The target is small ribosomal subunit protein uS15c from Daucus carota.

Target sequence: MIKNSFSAIFFKEENEDNKGSVEFQVVSFTNRIRKLTSHLELHKKDYLSQRGLRKILGKRQRLLAYLSKKNRVRYKELIGQLEIRETKKN

Starting nanobody, numbered sequentially along the chain: EVQLVESGGGLVQPGGSLRLSCAASGFNLHIYEMSWVRQAPGKGLEWIGRIDQLDTINYNPSLKSLVTISRDNSKNTLYLQMNSLRAEDTATYYCARDSIYPGRLAYWGQGTTVTVSS

In silico complex, binder last:
């Protein structure tokens, strides 16, 4: 076992402000997205959860766009660790 | 059971157009990122483009002028519109459901063959 989860990389300065950081929020949304997707594989007509998934995806996209403009290096590290595909580069 | 079935391939003349379909069953297309890829005879896989859950589309820059990806959620079907086809576009075309988890495999369809020949 060579590496821990993506959470470990973003908590090395473990103050309470890390819970409110853009990076922490992106991690939280990514975890929720993955859980909701698994839920929707079993509950295909749960339209409330489908709407929730779309909302979280939108929130995460906006935070990633903000981070991409503010700090390209941190943005690249975050999407690499979370395995999030870059958009808008076409 | 998760299945992806591509269709719409065939013989087309150079300069022609073709629309490929990918019918999904066992899951809702719109909750995943979906991709089109192709493999020309004797060549490796070439990524064509991807549509995400928010309908943002990213294309391979070398193919962007030739292709359009779209999705019809009511039919649970993904489309690839191809225009101005040339002989080098002859390939088997696949759709794929991407995994959102590290280390999990994507699902692939069986492919549909497009032949561009005069």
């Amino acid at each position: 076992m060579i590496k821990n989860s993506f959470s470990a990389i973003f908590f090395k300065e473990e103050n309470e402000d890390n819970k409110g950081s853009v990076e922490f929020q992106v991690v939280s949304f990514t975890n929720r997205i993955r859980k909701l997707t698994s839920h929707l594989e079993l509950h295909k007509k749960d339209y409330l959860s489908q709407r929730g998934l779309r909302k979280i995806l939108g929130k995460r996209q906006r935070l990633l766009a903000y981070l991409s403009k503010k700090n390209r290096v941190r943005y690249k590290e975050l999407i690499g660790q979370l395995e999030i595909r870059e958009t808008k580069k076409n | 059971e998760v299945q992806l079935v591509e269709s719409g391939g065939g013989l087309v003349q150079p300069g022609g157009s073709l629309r490929l379909s990918c019918a999904a069953s066992g899951f809702n297309l719109h909750i995943y990122e979906m991709s089109w890829v192709r493999q020309a005879p004797g060549k490796g896989l070439e990524w064509i483009g991807r549509i995400d859950q928010l309908d943002t589309i990213n294309y391979n820059p070398s193919l962007k002028s030739l292709v359009t990806i779209s999705r019809d959620n009511s039919k649970n079907t993904l489309y690839l519109q191809m225009n101005s086809l040339r002989a080098e576009d002859t390939a088997t075309y696949y759709c794929a459901r991407d995994s959102i988890y590290p280390g999990r495999l994507a699902y692939w369809g069986q492919g549909t063959t497009v032949t561009v020949s005069s």

All structures and outcomes here are computed, so each change in binding is a prediction rather than a measurement.

## Round 1: Position 102

What does P102S do in the binder's CDR3 loop?

Predicted binding is slightly stronger, and this design becomes the parent for the next round. Pro102 rests against target Glu83, whereas Ser102 has no lasting partner. Binder Ile100 and Tyr101 also lose hydrogen bonds to target Arg34, and Tyr101 loses its bond to target Ser38. These losses do not explain the gain, though serine may let the loop settle more easily than rigid proline does.

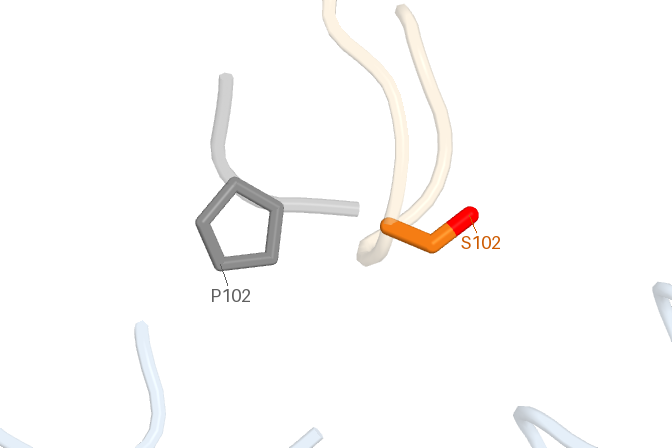
P102S is shown with the old binder laid onto the new pose, the old side chain gray and the new one orange; target residues, blue in other close-ups, are too distant to be drawn. These views use one predicted model apiece and draw its polar contacts as dashes; only those that persist from model to model count as bonds in the text.

## Round 2: Positions 58, 98 and 103

How does the binder fare with N58D in CDR2, plus D98E and G103T in CDR3?

The combination is predicted to be helpful and becomes the parent. Asp58 lies against target Thr87, giving up the hydrogen bond Asn58 makes to the backbone of target Lys88. The longer Glu98 keeps the salt bridge to target Arg85 and now leans on that residue too.

Where Gly103 has no stable contact, Thr103 fits against target Glu83 and Arg85 and hydrogen-bonds to both. The bonds from Ile100 to target Arg34 and from Tyr101 to target Ser38 also return. A better-seated CDR3 is a plausible cause, but no single substitution can take the credit.

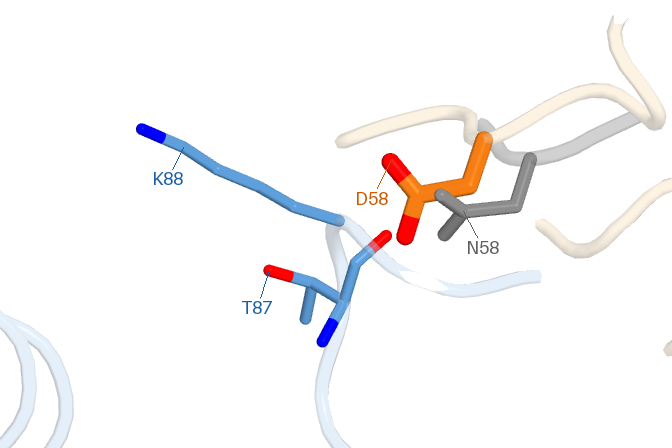
N58D is shown with target Thr87 and Lys88.

## Round 3: Positions 54, 56 and 101

What follows from L54I and T56R in CDR2, together with Y101V in CDR3?

Predicted binding is far weaker, so the parent stays. In the parent, Leu54 sits against target Arg54 and Leu57, Thr56 grazes target Gln61, and Tyr101 lies along target Arg34 while hydrogen-bonding to target Ser38. The variant cannot be placed reliably, so its contacts are unknown. Valine lacks tyrosine's ring and hydroxyl, and isoleucine branches closer to the backbone than leucine; either difference could matter.

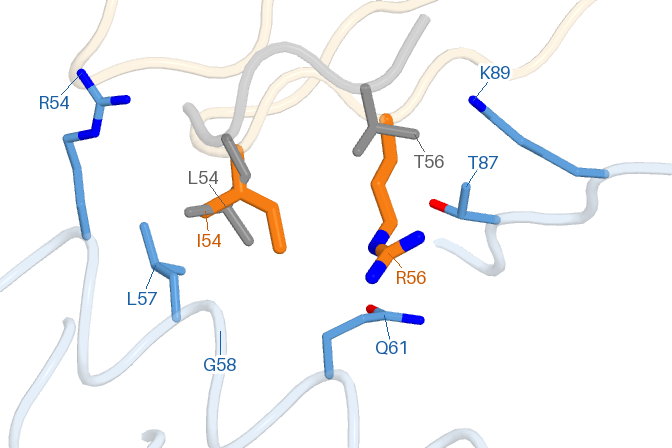
L54I and T56R appear with target Arg54, Leu57, Gly58, Gln61, Thr87 and Lys89.

## Round 4: Positions 28, 56 and 106

What if T56R comes with N28T in CDR1 and A106D in CDR3?

This set is predicted to be advantageous and is carried forward as the parent. Arg56 lies against target Gln61, which the shorter threonine only grazes. Thr28 gives up the hydrogen bond from Asn28 to the backbone of target Lys44, and position 106 has no lasting contact before or after. Binder Thr103 shifts its packing from target Glu83 to Ile84. Arginine's reach may contribute, and the result suggests that T56R alone does not account for round 3.

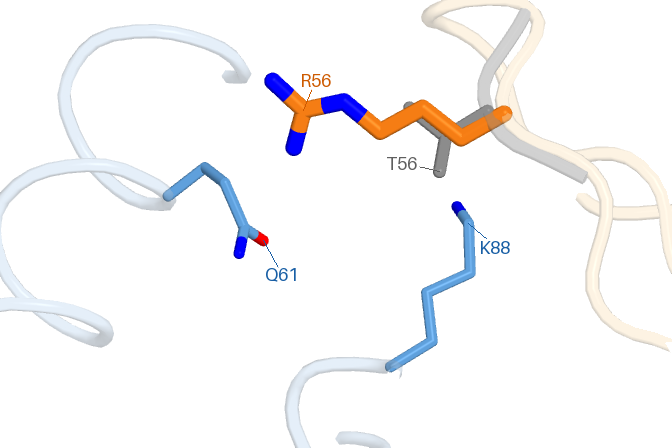
T56R is drawn with target Gln61 and Lys88.

## Round 5: Positions 50, 52 and 103

How do the aromatic substitutions R50W and D52W in CDR2 and T103Y in CDR3 affect the design?

They are predicted to be very damaging and are dropped. The parent's Arg50 touches target Arg85 despite their like charges, while its Asp52 has no steady partner. Its Thr103 nestles against target Ile84 and Arg85, with a backbone hydrogen bond to the latter. No dependable arrangement emerges for the variant, perhaps because the large rings crowd the area around target Arg85.

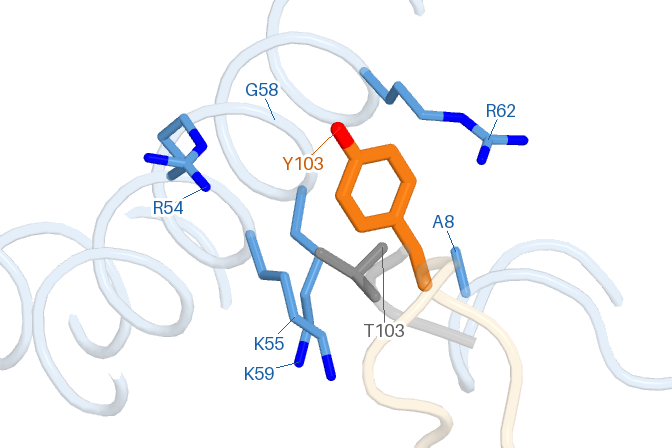
T103Y is shown with target Ala8, Arg54, Lys55, Gly58, Lys59 and Arg62, with the old binder laid onto the new pose.

## Round 6: Positions 27, 28 and 56

What comes of F27E and T28Q in CDR1, combined with R56N in CDR2?

The set is predicted to be harmless but brings no clear gain, so the parent is kept. Glu27, like Phe27, only brushes target Lys44. Gln28 turns threonine's faint contacts into hydrogen bonds with target Gln50 and the Lys44 backbone. Asn56 replaces arginine's packing against target Gln61 with a hydrogen bond and also touches target Thr87. Exposed polar groups already bond well to water, which may be why the new bonds add little.

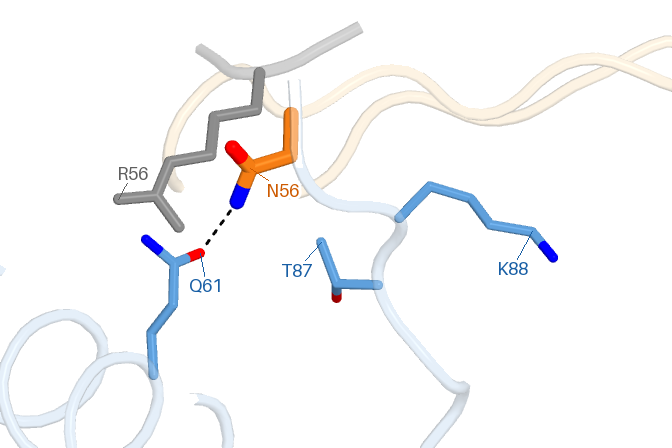
R56N appears with target Gln61, Thr87 and Lys88.

## Round 7: Position 30

What is the effect of H30R in CDR1?

Predicted binding is about the same, and the substitution is not adopted. His30 hydrogen-bonds to target Gln50, whereas Arg30 rests against target Arg54, bringing positive charges together. Elsewhere, binder Ile31 gains contact with target Gln50 and binder Asp58 bonds to target Asn90, while binder Tyr32 loses its packing against target Glu41. The gains and costs may roughly cancel.

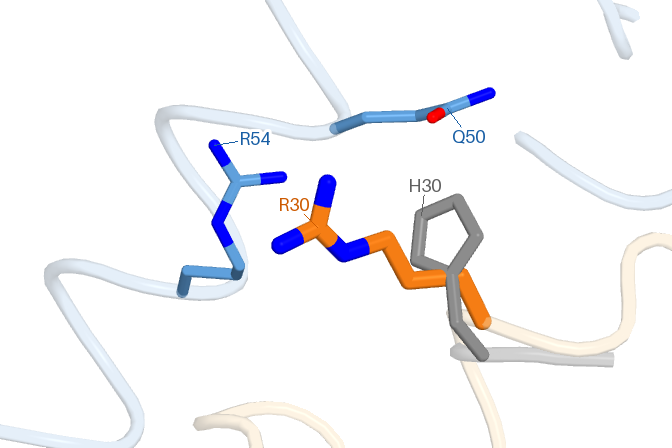
H30R is shown with target Gln50 and Arg54.

## Round 8: Position 32

How does CDR1 respond to Y32H?

The substitution is predicted to be tolerated, with no real advantage, so Tyr32 stays. Tyrosine covers target Thr37 and Glu41 and hydrogen-bonds to the latter; the smaller histidine keeps only the bond. Binder Arg97 gains a salt bridge to the same glutamate, which may offset the lost packing.

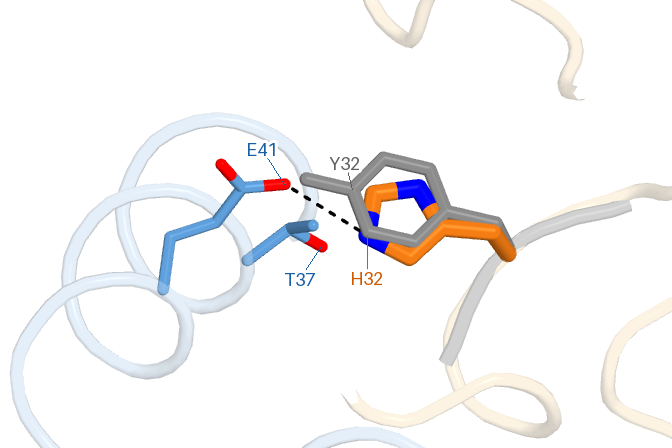
Y32H is drawn with target Thr37 and Glu41.

## Round 9: Positions 54, 100 and 101

What happens with L54G in CDR2, alongside I100L and Y101V in CDR3?

Together they are predicted to be very harmful, and the parent stands. Its Ile100 touches target Arg34 and Thr37, next to Tyr101 on target Arg34 and Ser38, while its Leu54 covers target Arg54 and Leu57. The variant has no trustworthy placement. Removing the side chain at 54 and the ring at 101 may loosen both loops at once. Y101V also occurs in round 3, but neither round isolates it.

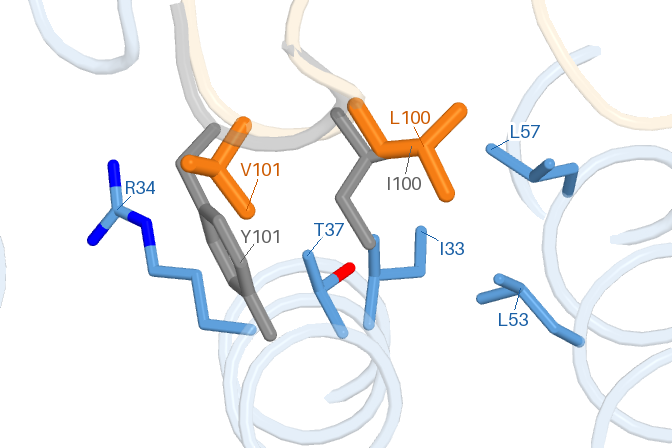
Y101V and I100L appear with target Ile33, Arg34, Thr37, Leu53 and Leu57, with the old binder overlaid on the new pose.

## Round 10: Positions 56, 103 and 106

Where do R56I in CDR2 and T103P and D106A in CDR3 take the design?

Predicted binding is much weaker, and none is retained. Ile56 loses arginine's contact with target Gln61. Pro103 keeps a backbone hydrogen bond to target Arg85 but rests on target Glu83 and Arg85 instead of Ile84 and Arg85. Position 106 still has no steady partner. These modest shifts do not explain so large a drop; proline's stiffness or the altered charges may play a part.

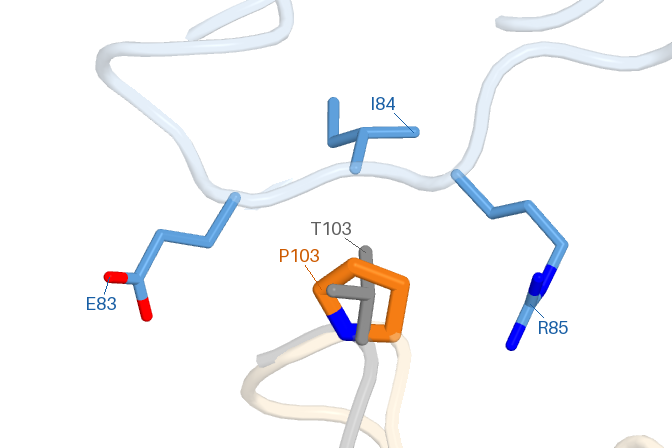
T103P is shown with target Glu83, Ile84 and Arg85.

## Round 11: Positions 50, 54 and 100

What do R50F and L54M in CDR2 do when joined by I100G in CDR3?

This combination is predicted to be severely damaging and is discarded. In the parent, Arg50 meets target Arg85, Leu54 meets target Arg54 and Leu57, and Ile100 meets target Arg34 and Thr37. The variant's position is too uncertain to assign new contacts. Glycine may make CDR3 too flexible, and any benefit from removing the like-charge pairing at Arg50 appears to be outweighed.

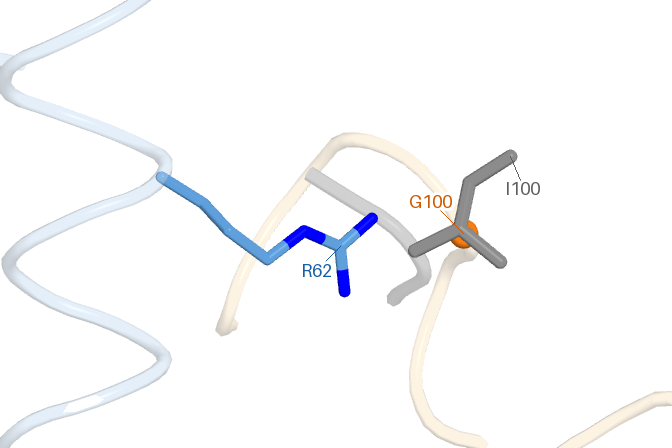
I100G is drawn with target Arg62, with the old binder laid onto the new pose.

## Round 12: Positions 32, 54 and 100

How does Y32H behave alongside L54Y in CDR2 and I100W in CDR3?

Predicted binding becomes far weaker, leaving the parent in place. No convincing complex is modelled. Since Y32H alone is tolerated, suspicion falls on the larger rings. They may not fit where binder Leu54 meets target Arg54 and Leu57, or where binder Ile100 meets target Arg34 and Thr37.

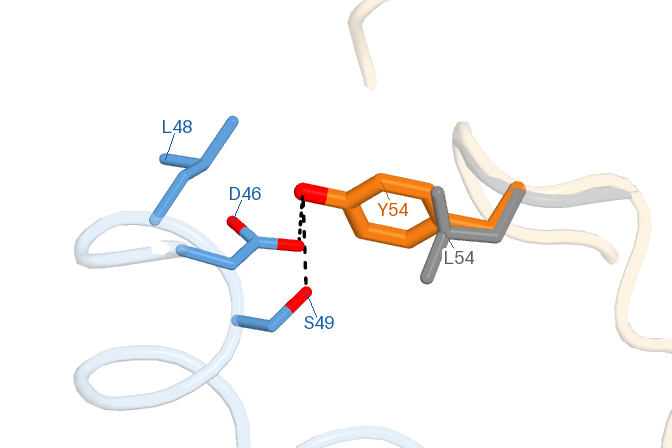
L54Y appears with target Asp46, Leu48 and Ser49, with the old binder overlaid on the new pose.

## Round 13: Position 33

What does E33Y in CDR1 do on its own?

It is predicted to be highly harmful, so Glu33 remains. This glutamate forms a salt bridge with target Arg85 in the starting design but only skims it in the parent. With tyrosine, the binder finds no reliable position. The negative charge may help balance binder Arg50 near target Arg85, or the ring may simply be too large. A residue with little direct contact can still be sensitive to change.

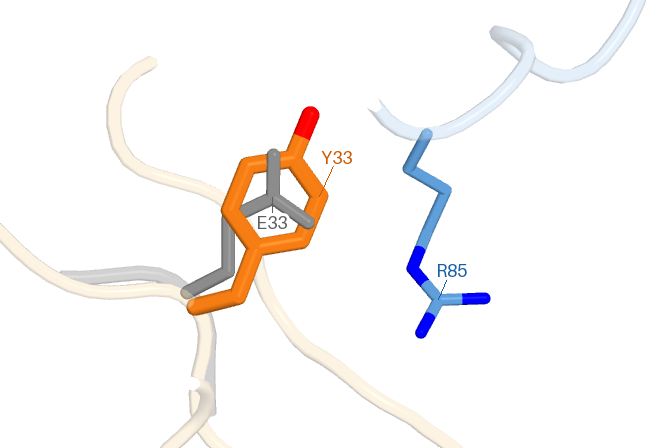
E33Y is shown with target Arg85.

## Round 14: Position 100

What happens when I100A shortens a CDR3 side chain?

Predicted binding is essentially unchanged, and the parent keeps Ile100. Alanine loses isoleucine's packing against target Arg34 but preserves the backbone hydrogen bond to it and still touches target Thr37. The backbone may therefore matter more here than side-chain bulk.

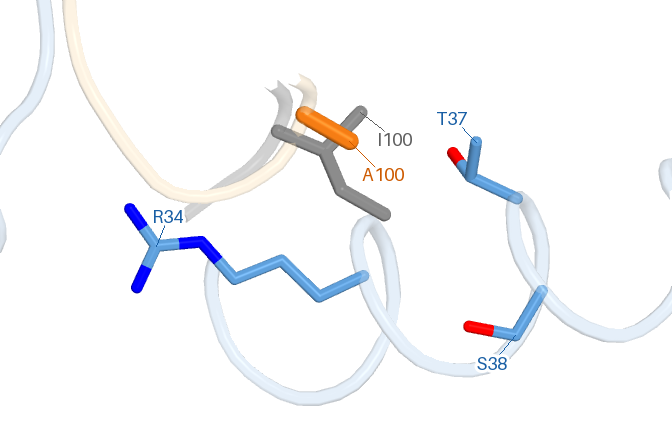
I100A is drawn with target Arg34, Thr37 and Ser38.

## Round 15: Positions 31, 54 and 103

What results from I31L, L54Y and T103E, one in each CDR?

The trio is predicted to be very damaging and is set aside. The parent's Ile31 sits on a hydrophobic patch formed by target Leu40 and Leu53, its Leu54 on target Arg54 and Leu57, and its Thr103 on target Ile84 and Arg85. The new contacts cannot be read with confidence. Changing shape at all these sites may spoil the fit, but the effects cannot be separated.

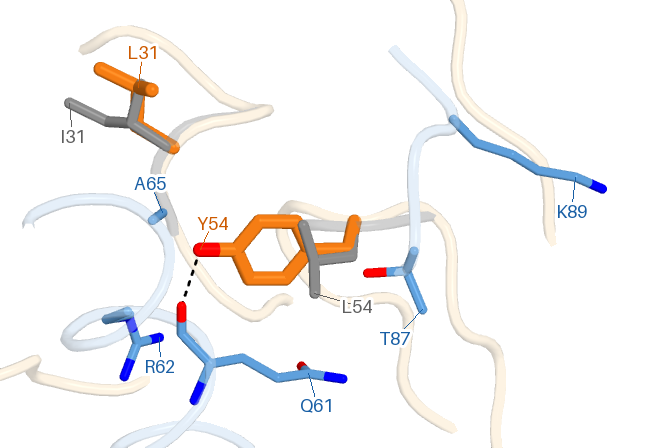
L54Y and I31L appear with target Gln61, Arg62, Ala65, Thr87 and Lys89, with the old binder laid onto the new pose.

## Round 16: Positions 98, 102 and 103

How does CDR3 take E98Y, S102H and T103M?

Predicted binding is much weaker, so the parent continues. Its Glu98 forms a salt bridge with target Arg85, its Ser102 brushes target Glu83, and its Thr103 fits against target Ile84 and Arg85. The variant lacks a credible bound arrangement. Tyrosine cannot supply the salt bridge, and the larger side chains together may crowd this target loop.

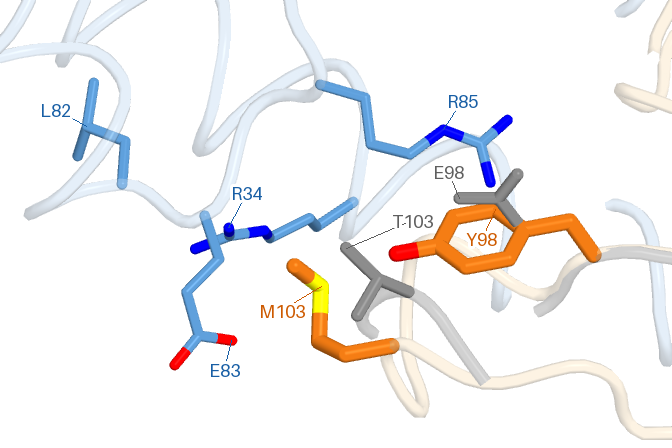
T103M and E98Y are shown with target Arg34, Leu82, Glu83 and Arg85, with the old binder overlaid on the new pose.

## Round 17: Positions 54, 100 and 103

What is the result of L54A in CDR2 with I100N and T103Q in CDR3?

The set is predicted to be harmful and is not kept. The binder shifts on the target. Ala54 only grazes target Arg54 and loses leucine's contact with target Leu57. Asn100 leaves target Arg34, hydrogen-bonding to target Thr37 and Arg60 and touching Leu57. Gln103 still meets target Ile84 and bonds to the Arg85 backbone.

Binder Ile31 also loses its packing against target Leu53, as does binder Tyr32 against target Glu41. New polar links, including a salt bridge from binder Glu33 to target Lys89, seem not to repay the lost fit.

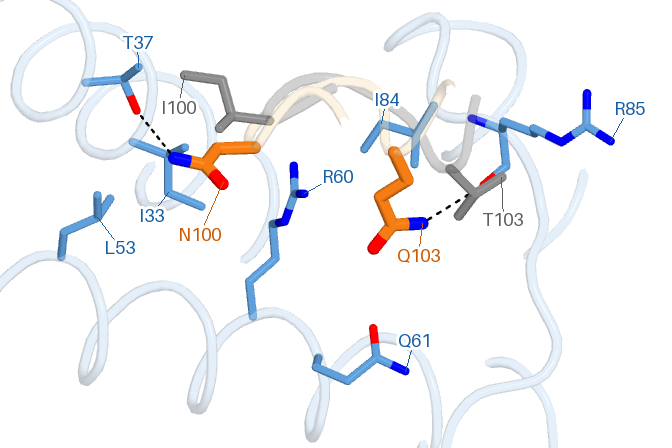
T103Q and I100N appear with target residues including Thr37, Arg60, Ile84 and Arg85, with the old binder laid onto the new pose.

## Round 18: Position 102

What does adding a methyl group through S102T do in CDR3?

It is predicted to be harmless, with little net change, and Ser102 stays. Threonine rests against target Glu83, which serine only brushes. Neighbouring binder Thr103 also gains packing against Glu83 but loses it against target Ile84, so the result may reflect an even trade.

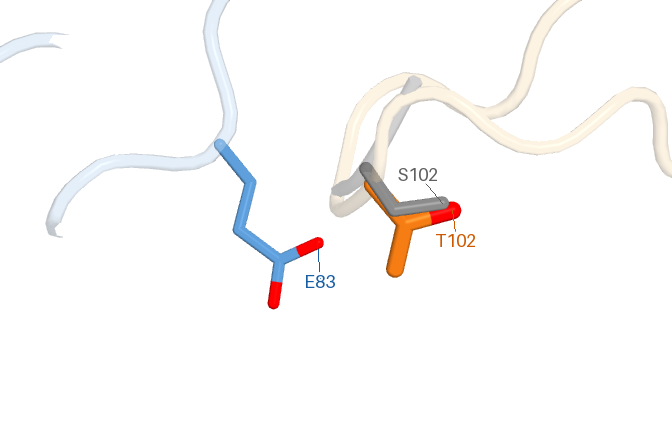
S102T is shown with target Glu83.

## What this target wants from a binder

The best design overall is the parent established in round 4, carrying N28T, T56R, N58D, D98E, P102S, G103T and A106D. Its predicted binding is far stronger than that of the starting nanobody, and its interface is modelled with moderate confidence.

Final sequence: EVQLVESGGGLVQPGGSLRLSCAASGFTLHIYEMSWVRQAPGKGLEWIGRIDQLDRIDYNPSLKSLVTISRDNSKNTLYLQMNSLRAEDTATYYCARESIYSTRLDYWGQGTTVTVSS

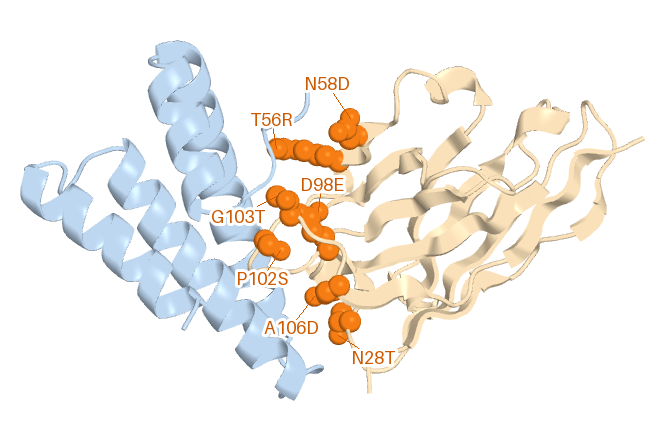
The whole final complex is shown with the target pale blue, the binder pale orange and the side chains that differ from the start as orange spheres.

Along the target's helices, the predictions favor medium-sized hydrophobic side chains: binder Ile31 on target Leu40 and Leu53, and binder Leu54 on target Arg54 and Leu57. Beside them sit rings that can hydrogen-bond, with tyrosine or histidine at binder position 32 facing target Glu41, and binder Tyr101 facing target Arg34 and Ser38. Binder position 100 accepts isoleucine or alanine, both of which keep the backbone bond to target Arg34.

Around target Arg85, the predictions favor acidic residues at binder positions 33 and 98 and a compact threonine at 103. Binder Arg56 and Asp58 extend the interface to target Gln61 and Lys88, although their individual contributions are unknown. Binder positions 28, 30 and 102 tolerate the polar alternatives tried, but extra hydrogen bonds do not guarantee stronger predicted binding.

The clearest substitution to avoid is E33Y, which is predicted to be damaging by itself. The predictions also disfavor every combination that replaces binder Leu54, Tyr101 or Thr103, or puts large rings at binder positions 50, 52, 98 or 100. Those changes always come in groups, so they call for caution without showing that any one of them is responsible.